# Reading a minibinder interface on a MarR family regulator

The target is a DNA-binding transcriptional regulator of the MarR family, from Alphaproteobacteria. Its binding site is mostly helical, a strip of leucines and alanines with charged residues toward either end.

Target sequence: MTTATVSTRSDSAADAGDVSGPPSDTPTGNDIVELLFFAYRDFVSDPDRLLTEYGFGRAHHRVLHFVERVPGMTIAEMLDILGITKQSLNPILKDLVEKGYIVQRTGTADRRQRLLYPTDKGRALSLALTAPQLQRIARALDGLEPDVKSKVTAFLFSMINDDDRDDVSRIVWKTADGEEQVQ

The starting 70-residue minibinder: MKRVDSSEFVRAAIELAKLPPPPDEGGVEEAFRLYREGVAQILDGQTSTVSVDLLERFIAAIERYKRANQ

This is the structural model for those sequences.
Amino acid sequence: MTTATVSTRSDSAADAGDVSGPPSDTPTGNDIVELLFFAYRDFVSDPDRLLTEYGFGRAHHRVLHFVERVPGMTIAEMLDILGITKQSLNPILKDLVEKGYIVQRTGTADRRQRLLYPTDKGRALSLALTAPQLQRIARALDGLEPDVKSKVTAFLFSMINDDDRDDVSRIVWKTADGEEQVQ
Amino acid sequence: MKRVDSSEFVRAAIELAKLPPPPDEGGVEEAFRLYREGVAQILDGQTSTVSVDLLERFIAAIERYKRANQ
Repeated sequence: MTTATVSTRSDSAADAGDVSGPPSDTPTGNDIVELLFFAYRDFVSDPDRLLTEYGFGRAHHRVLHFVERVPGMTIAEMLDILGITKQSLNPILKDLVEKGYIVQRTGTADRRQRLLYPTDKGRALSLALTAPQLQRIARALDGLEPDVKSKVTAFLFSMINDDDRDDVSRIVWKTADGEEQVQ
Repeated sequence: MKRVDSSEFVRAAIELAKLPPPPDEGGVEEAFRLYREGVAQILDGQTSTVSVDLLERFIAAIERYKRANQ
């Protein structure tokens, strides 16, 4: 109604002041969809300079990361984790083995099974590739409310396919590598 | 309890990767353990800093790894 507009010009300016920051009250859904894309884009690019120094790409990082996290994993398990074909994996794995970052060993229960282990060289490189990604996460969490990390963790886990959650949980929340068992 | 920005922690991890591997496997075990401890300080603490004590222990572990290659 025009009378309210005339008598509340300062109120209209006060309402406009709410747009000084990011629009937090726009329930489009596109913000989360696009933020997930942009955050992931920047996150995966962080190790690119170091990868280039080694003649590697992002696929090498992903393979090395999970071999370091799950020493003794099979090729079949790697394919399941990465969601890729053996044709895509083979050249990456060959490169990492030839350059001394991963070793393959024959399985004890199934001699046709190949088990993947990181070398010390591979573990050191995995550490270095992940470190800038850790820093990005840390800086994003810094200054936020105390429980945000746990809420983000729960959100991300809830986005994982139901059928995959048990396998993902075993990897993500496994015992620290230094406590690979003296069983 | 003194803390420093994680930049030195990240630089130390990158420096470790550039060192020649030790003559035997397993030489990185202590450094990796301390790295995981730093990750826990950062993520569970929701902070971009690590304790000075952790950083000093991590650098010392890297120096021991370096000596193992000499």

Every statement about binding is a prediction from a modelled interface, so neither structures nor outcomes are measured. Each trial alters the incumbent, the best design so far, and is compared with it. All changes are in the binder.

## The binder's loops and second helix

Trial 1 is Ser6Ala + Gln46Met. Ser6 grazes target Gln135, while Gln46, just past the second helix, hydrogen-bonds to the target backbone at Glu145, Val148 and Lys149. The modelled interaction gets much weaker. Ala6 has no steady partner, and Met46 trades those bonds for packing against target Leu141 and Lys149. Neither change can be blamed alone.

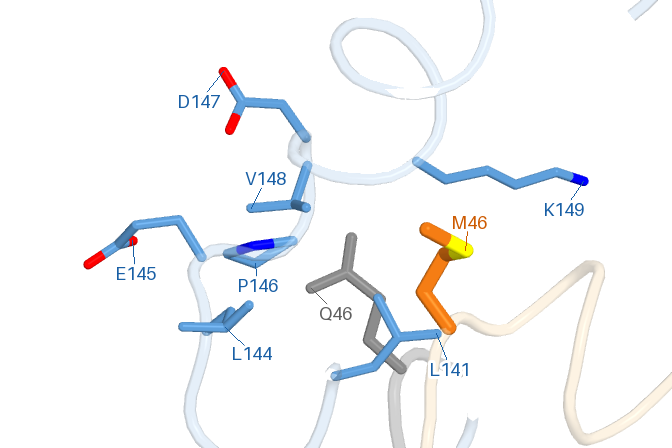
Gln46Met near target Leu141, Glu145 and Lys149, with the old side chain gray, the new one orange and target residues blue. The close-ups each come from a single predicted structure, whose polar contacts are dashed; only those that persist from model to model count as bonds in the text.

Trial 2, Pro21Gln + Asp24Pro, alters the loop between the first two helices, where Pro21 brushes target Lys121 and Asp24 brushes target Asp120. The predicted effect is negative. Gln21 stays marginal, Pro24 disengages, and binder Gly26 loses its backbone hydrogen bond to Asp120. Proline restricts the backbone, so moving it may reshape the loop.

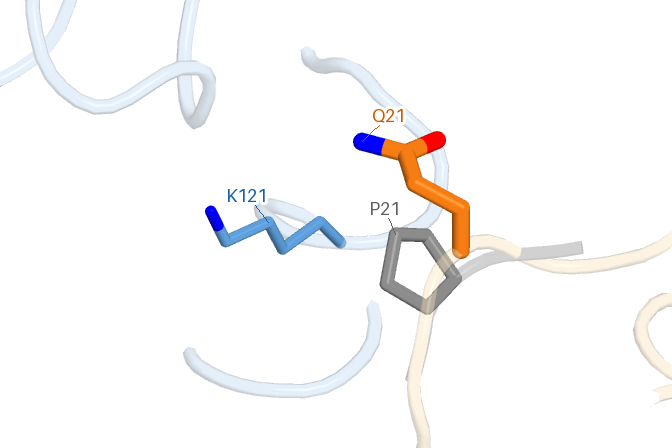
Pro21Gln beside target Lys121.

Trial 3 is Glu25Met + Tyr35Ile. In the loop, Glu25 touches target Thr119 and hydrogen-bonds to the backbone of target Asp120; on the second helix, Tyr35 rests against target Leu127. The predicted loss is large. The binder cannot be placed reliably, so the contacts offer no explanation.

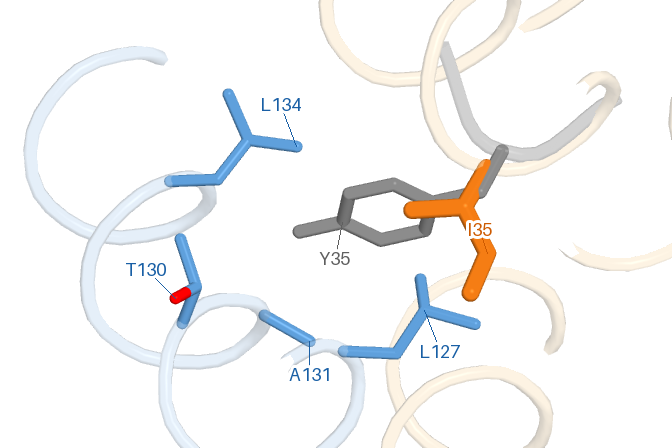
Tyr35Ile, laid onto the incumbent's pose, near target Leu127, Ala131 and Leu134.

Trial 4 makes Glu29Arg + Phe32Tyr on the second helix. Glu29 forms a salt bridge with target Arg123, and Phe32 lies against target Arg123 and Leu127. The pair is expected to hurt badly. Arg29 finds no lasting partner, and Tyr32 contacts target Ala124 and Leu127. A positive charge near Arg123 may be unwelcome, though the added hydroxyl could also matter.

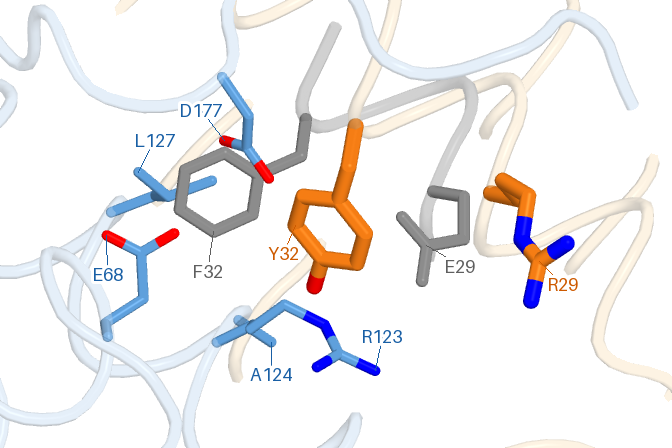
Glu29Arg + Phe32Tyr with target Arg123, Ala124 and Leu127.

Trial 5, Val28Ala + Gln46Arg, replaces a second-helix valine that touches target Asp120 and the glutamine bonded to the target backbone around Val148. The modelled interaction weakens. Ala28 hardly reaches Asp120, and Arg46 retains only target Pro146. Both positions give up contact, which probably contributes.

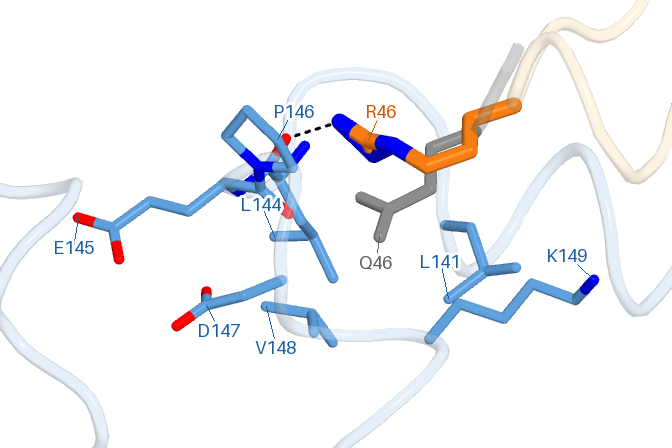
Gln46Arg near target Pro146, Val148 and Lys149.

## The first helix and the rim of the site

Trial 6 is Val10Thr + Glu25Tyr. Val10, on the first helix, nestles against target Ala131, Pro132 and Gln135; Glu25 holds the backbone of target Asp120. The predicted effect is strongly negative. Thr10 keeps the same neighbours and hydrogen-bonds to Gln135, but binder Ser7 loses its own bond there. Tyr25 only skims Asp120. A loosened loop or the added polarity at position 10 could be responsible.

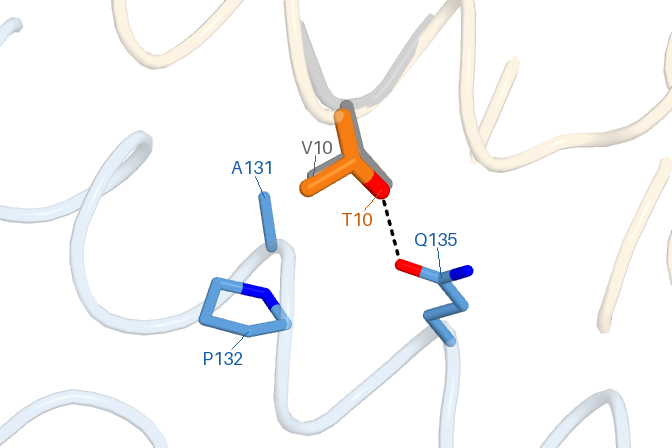
Val10Thr against target Ala131, Pro132 and Gln135.

Trial 7 combines Ser6Ala + Pro21Gln + Gln46Met. Ser6 and Pro21 lightly touch target Gln135 and Lys121, respectively, and Gln46 bonds to the target backbone. The result is a predicted loss. Gln21 now packs against Lys121, and Met46 against target Leu141, Leu144 and Pro146. The setback is smaller than in trial 1, suggesting that Pro21Gln helps in this background.

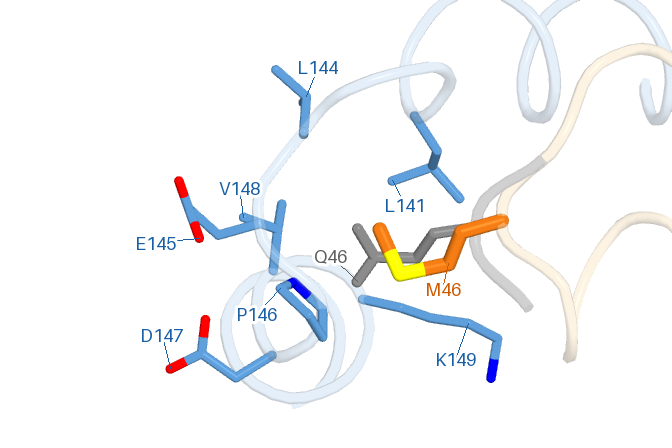
Gln46Met among target Leu141, Leu144 and Pro146.

Trial 8 is Ala17His + Arg36Pro. Ala17, on the first helix, touches target Leu125 and bonds through its backbone to target Tyr54; Arg36 sits near the like-charged target Arg123. These changes are expected to hurt. His17 reaches further, adding target Leu50, Ala124 and Ala128, while Pro36 has no steady contact. Proline lacks a backbone amide hydrogen and may disturb the second helix enough to outweigh the extra packing.

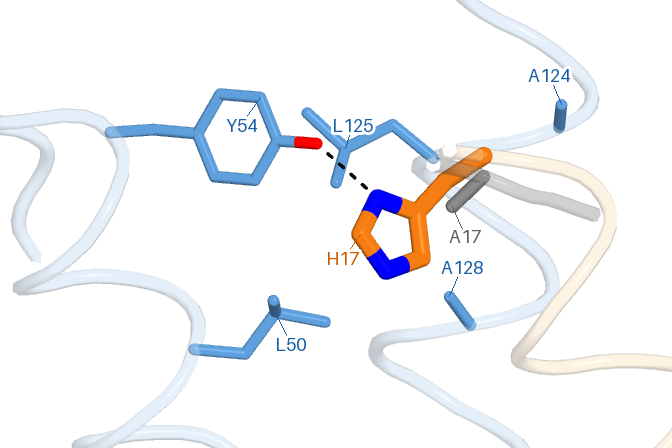
Ala17His near target Leu50, Tyr54 and Leu125.

## Across the hydrophobic strip

Trial 9 is Asp24His + Val28Lys + Leu43Tyr. Asp24 grazes target Asp120 and Val28 packs against it, while Leu43, late in the second helix, meets target Leu134 and Ile137. The modelled interaction gets weaker. His24 remains peripheral, Lys28 bonds to Asp120 through its backbone, and Tyr43 adds target Lys149. Binder Gln46 loses its bond to target Val148, so the larger ring may crowd this corner.

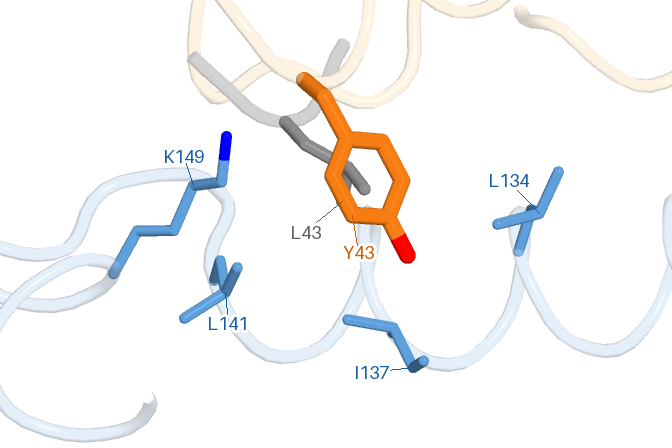
Leu43Tyr with target Leu134, Ile137 and Lys149.

Trial 10 puts Val10Ile + Ala13Lys + Ala17Gly on the first helix. Val10 sits by target Pro132, Ala13 skims target Ala124, Leu127, Ala128 and Ala131, and Ala17 contacts target Tyr54 and Leu125. A large predicted loss follows, with no dependable binding geometry. Lysine may fit poorly against this close nonpolar surface, and glycine may loosen the helix, but both ideas are conjecture.

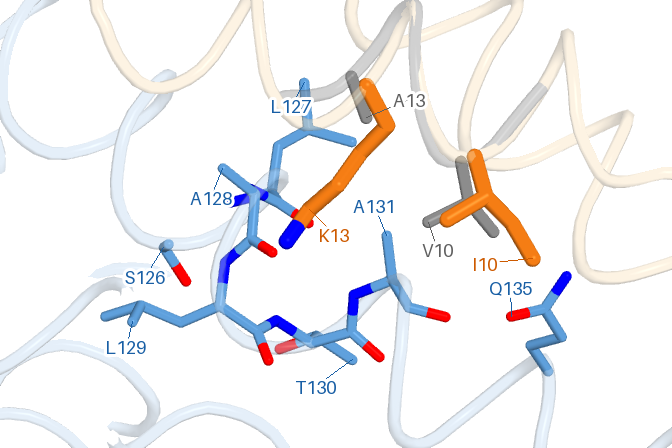
Val10Ile + Ala13Lys, laid onto the incumbent's pose, near target Leu127, Ala128, Ala131 and Gln135.

Trial 11 is Lys18Tyr + Leu43Val. Lys18, on the first helix, brushes target Glu53 and Tyr54; Leu43 covers target Leu134 and Ile137. The predicted effect is negative. Tyr18 gains packing with target Leu50 and a hydrogen bond to Glu53, but Val43 touches only target Lys149. Valine may be too short for the hydrophobic patch.

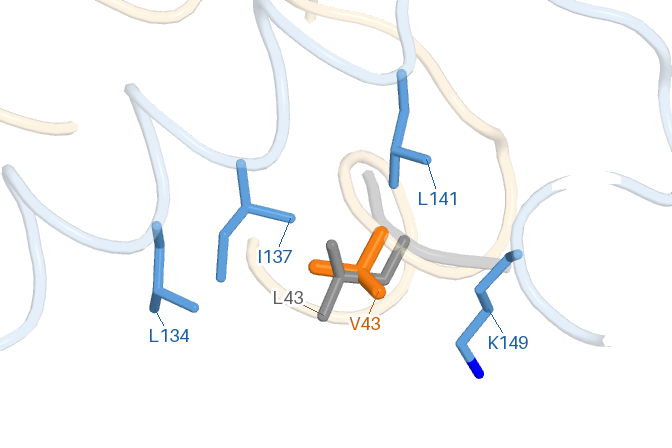
Leu43Val near target Leu134, Ile137 and Lys149.

Trial 12 makes Ala13Val + Ala17Gln + Leu43Val. Ala13 skims the surface around target Ala128, Ala17 meets target Tyr54 and Leu125, and Leu43 meets target Leu134 and Ile137. The combination is expected to hurt. Val13 and Gln17 both pack more extensively, including against Ala128, yet Val43 again misses Ile137. That repeated gap suggests reach matters at position 43, although no trial isolates it.

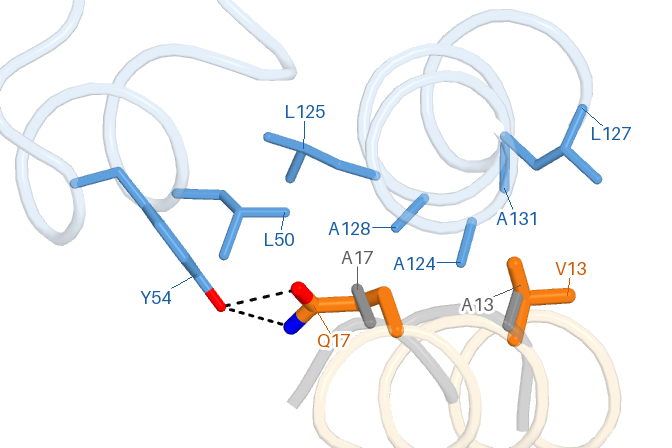
Ala13Val + Ala17Gln with target Tyr54, Leu125, Leu127 and Ala128.

## The two ends of the site

Trial 13 is Asp5His + Leu16Tyr + Glu25Arg. Asp5, on the opening strand, forms a salt bridge with target Arg139; Leu16, on the first helix, touches target Ala124; Glu25 bonds to the backbone of target Asp120. The modelled interaction weakens. Tyr16 keeps Ala124, but His5 loses the bridge. Arg25 pairs with Asp120 while approaching target Arg123, so repulsion may offset the new attraction.

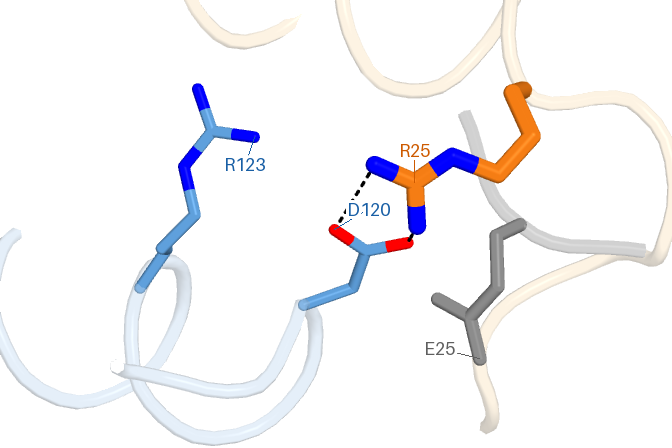
Glu25Arg near target Asp120 and Arg123, with the old binder laid onto the new pose.

Trial 14 is Ile42Leu + Gln46Met. Ile42, on the second helix, contacts target Leu134 and Ala138, and Gln46 bonds to the target backbone around Val148. The modelled interaction gets stronger, and this design replaces the start as incumbent. Leu42 keeps Ala138, which binder Leu43 now also reaches. Met46 lies against target Leu141, Leu144, Pro146 and Lys149. Flexible, nonpolar methionine plausibly suits this patch, but the predicted losses in trials 1 and 7 suggest that its accompanying changes matter.

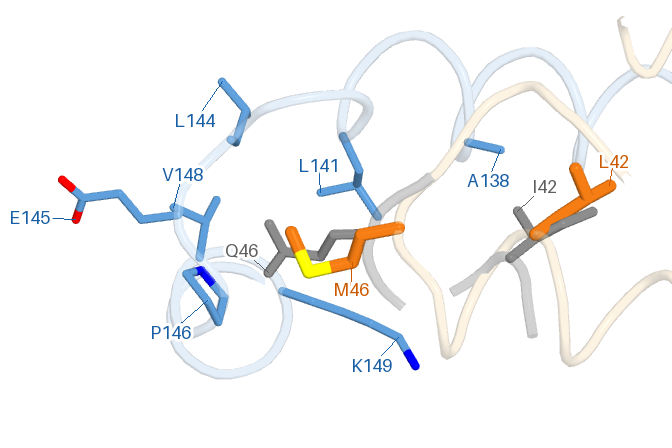
Ile42Leu + Gln46Met with target Ala138, Leu141, Leu144, Pro146 and Lys149.

Trial 15 adds Pro20Ala + Pro21Gln + Arg36Asp. Neither loop proline steadily contacts the target in the incumbent, and Arg36 lies near target Arg123. The result is a predicted gain, and the changes are kept. Ala20 and Gln21 touch the target only lightly, and Asp36 has no steady partner. Binder Pro22 and Asp24 now pack against target Lys121 and Asp120, respectively, although salt bridges from binder Lys18 to target Glu53 and binder Glu29 to Arg123 disappear. A loop freer to settle, relief of charge repulsion, or both may explain the result.

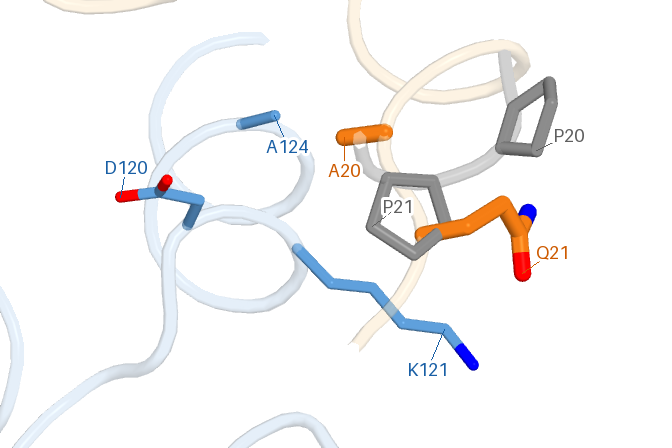
Pro20Ala + Pro21Gln near target Asp120, Lys121 and Ala124.

## The whole interface

The best design carries Pro20Ala + Pro21Gln + Arg36Asp + Ile42Leu + Gln46Met, and its modelled interaction is much stronger than that of the start.

Final sequence: MKRVDSSEFVRAAIELAKLAQPPDEGGVEEAFRLYDEGVAQLLDGMTSTVSVDLLERFIAAIERYKRANQ

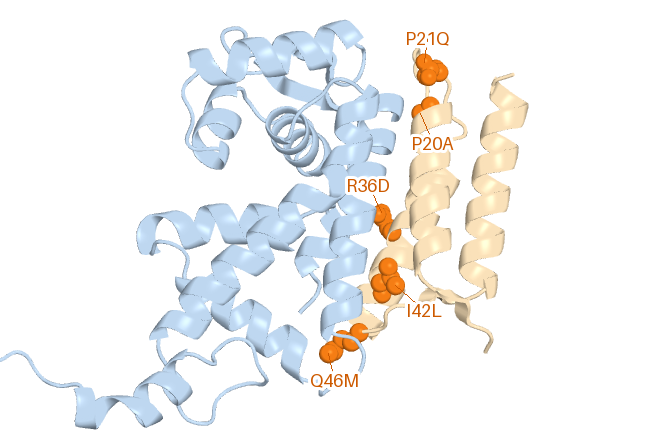
The final complex, with the target pale blue, the binder pale orange and side chains that differ from the start as orange spheres.

The predictions favor a nonpolar centre. In the best design, binder Val10 sits by target Ala131 and Pro132, with small alanines at binder positions 13 and 17. The aromatic binder residues Phe32 and Tyr35 cover target Leu127, and the aliphatic Val39, Leu42 and Leu43 follow target Leu134, Ile137 and Ala138. Binder Met46, favored together with Leu42, extends this surface to target Leu141, Leu144 and Pro146.

At the edges, the models favor keeping short polar side chains: binder Asp5 and Asp44 opposite target Arg139 and Lys149, binder Ser6 and Ser7 at target Gln135, and binder Ser48 at target Asp142. They also favor replacing the binder's prolines at 20 and 21 together with its positive charge at 36.

Judging from combined changes, the predictions discourage proline at binder positions 24 and 36, lysine at 13, arginine at 29, valine or tyrosine at 43, and the replacements tried for Glu25. Extra contacts at one residue do not ensure a stronger predicted interaction overall.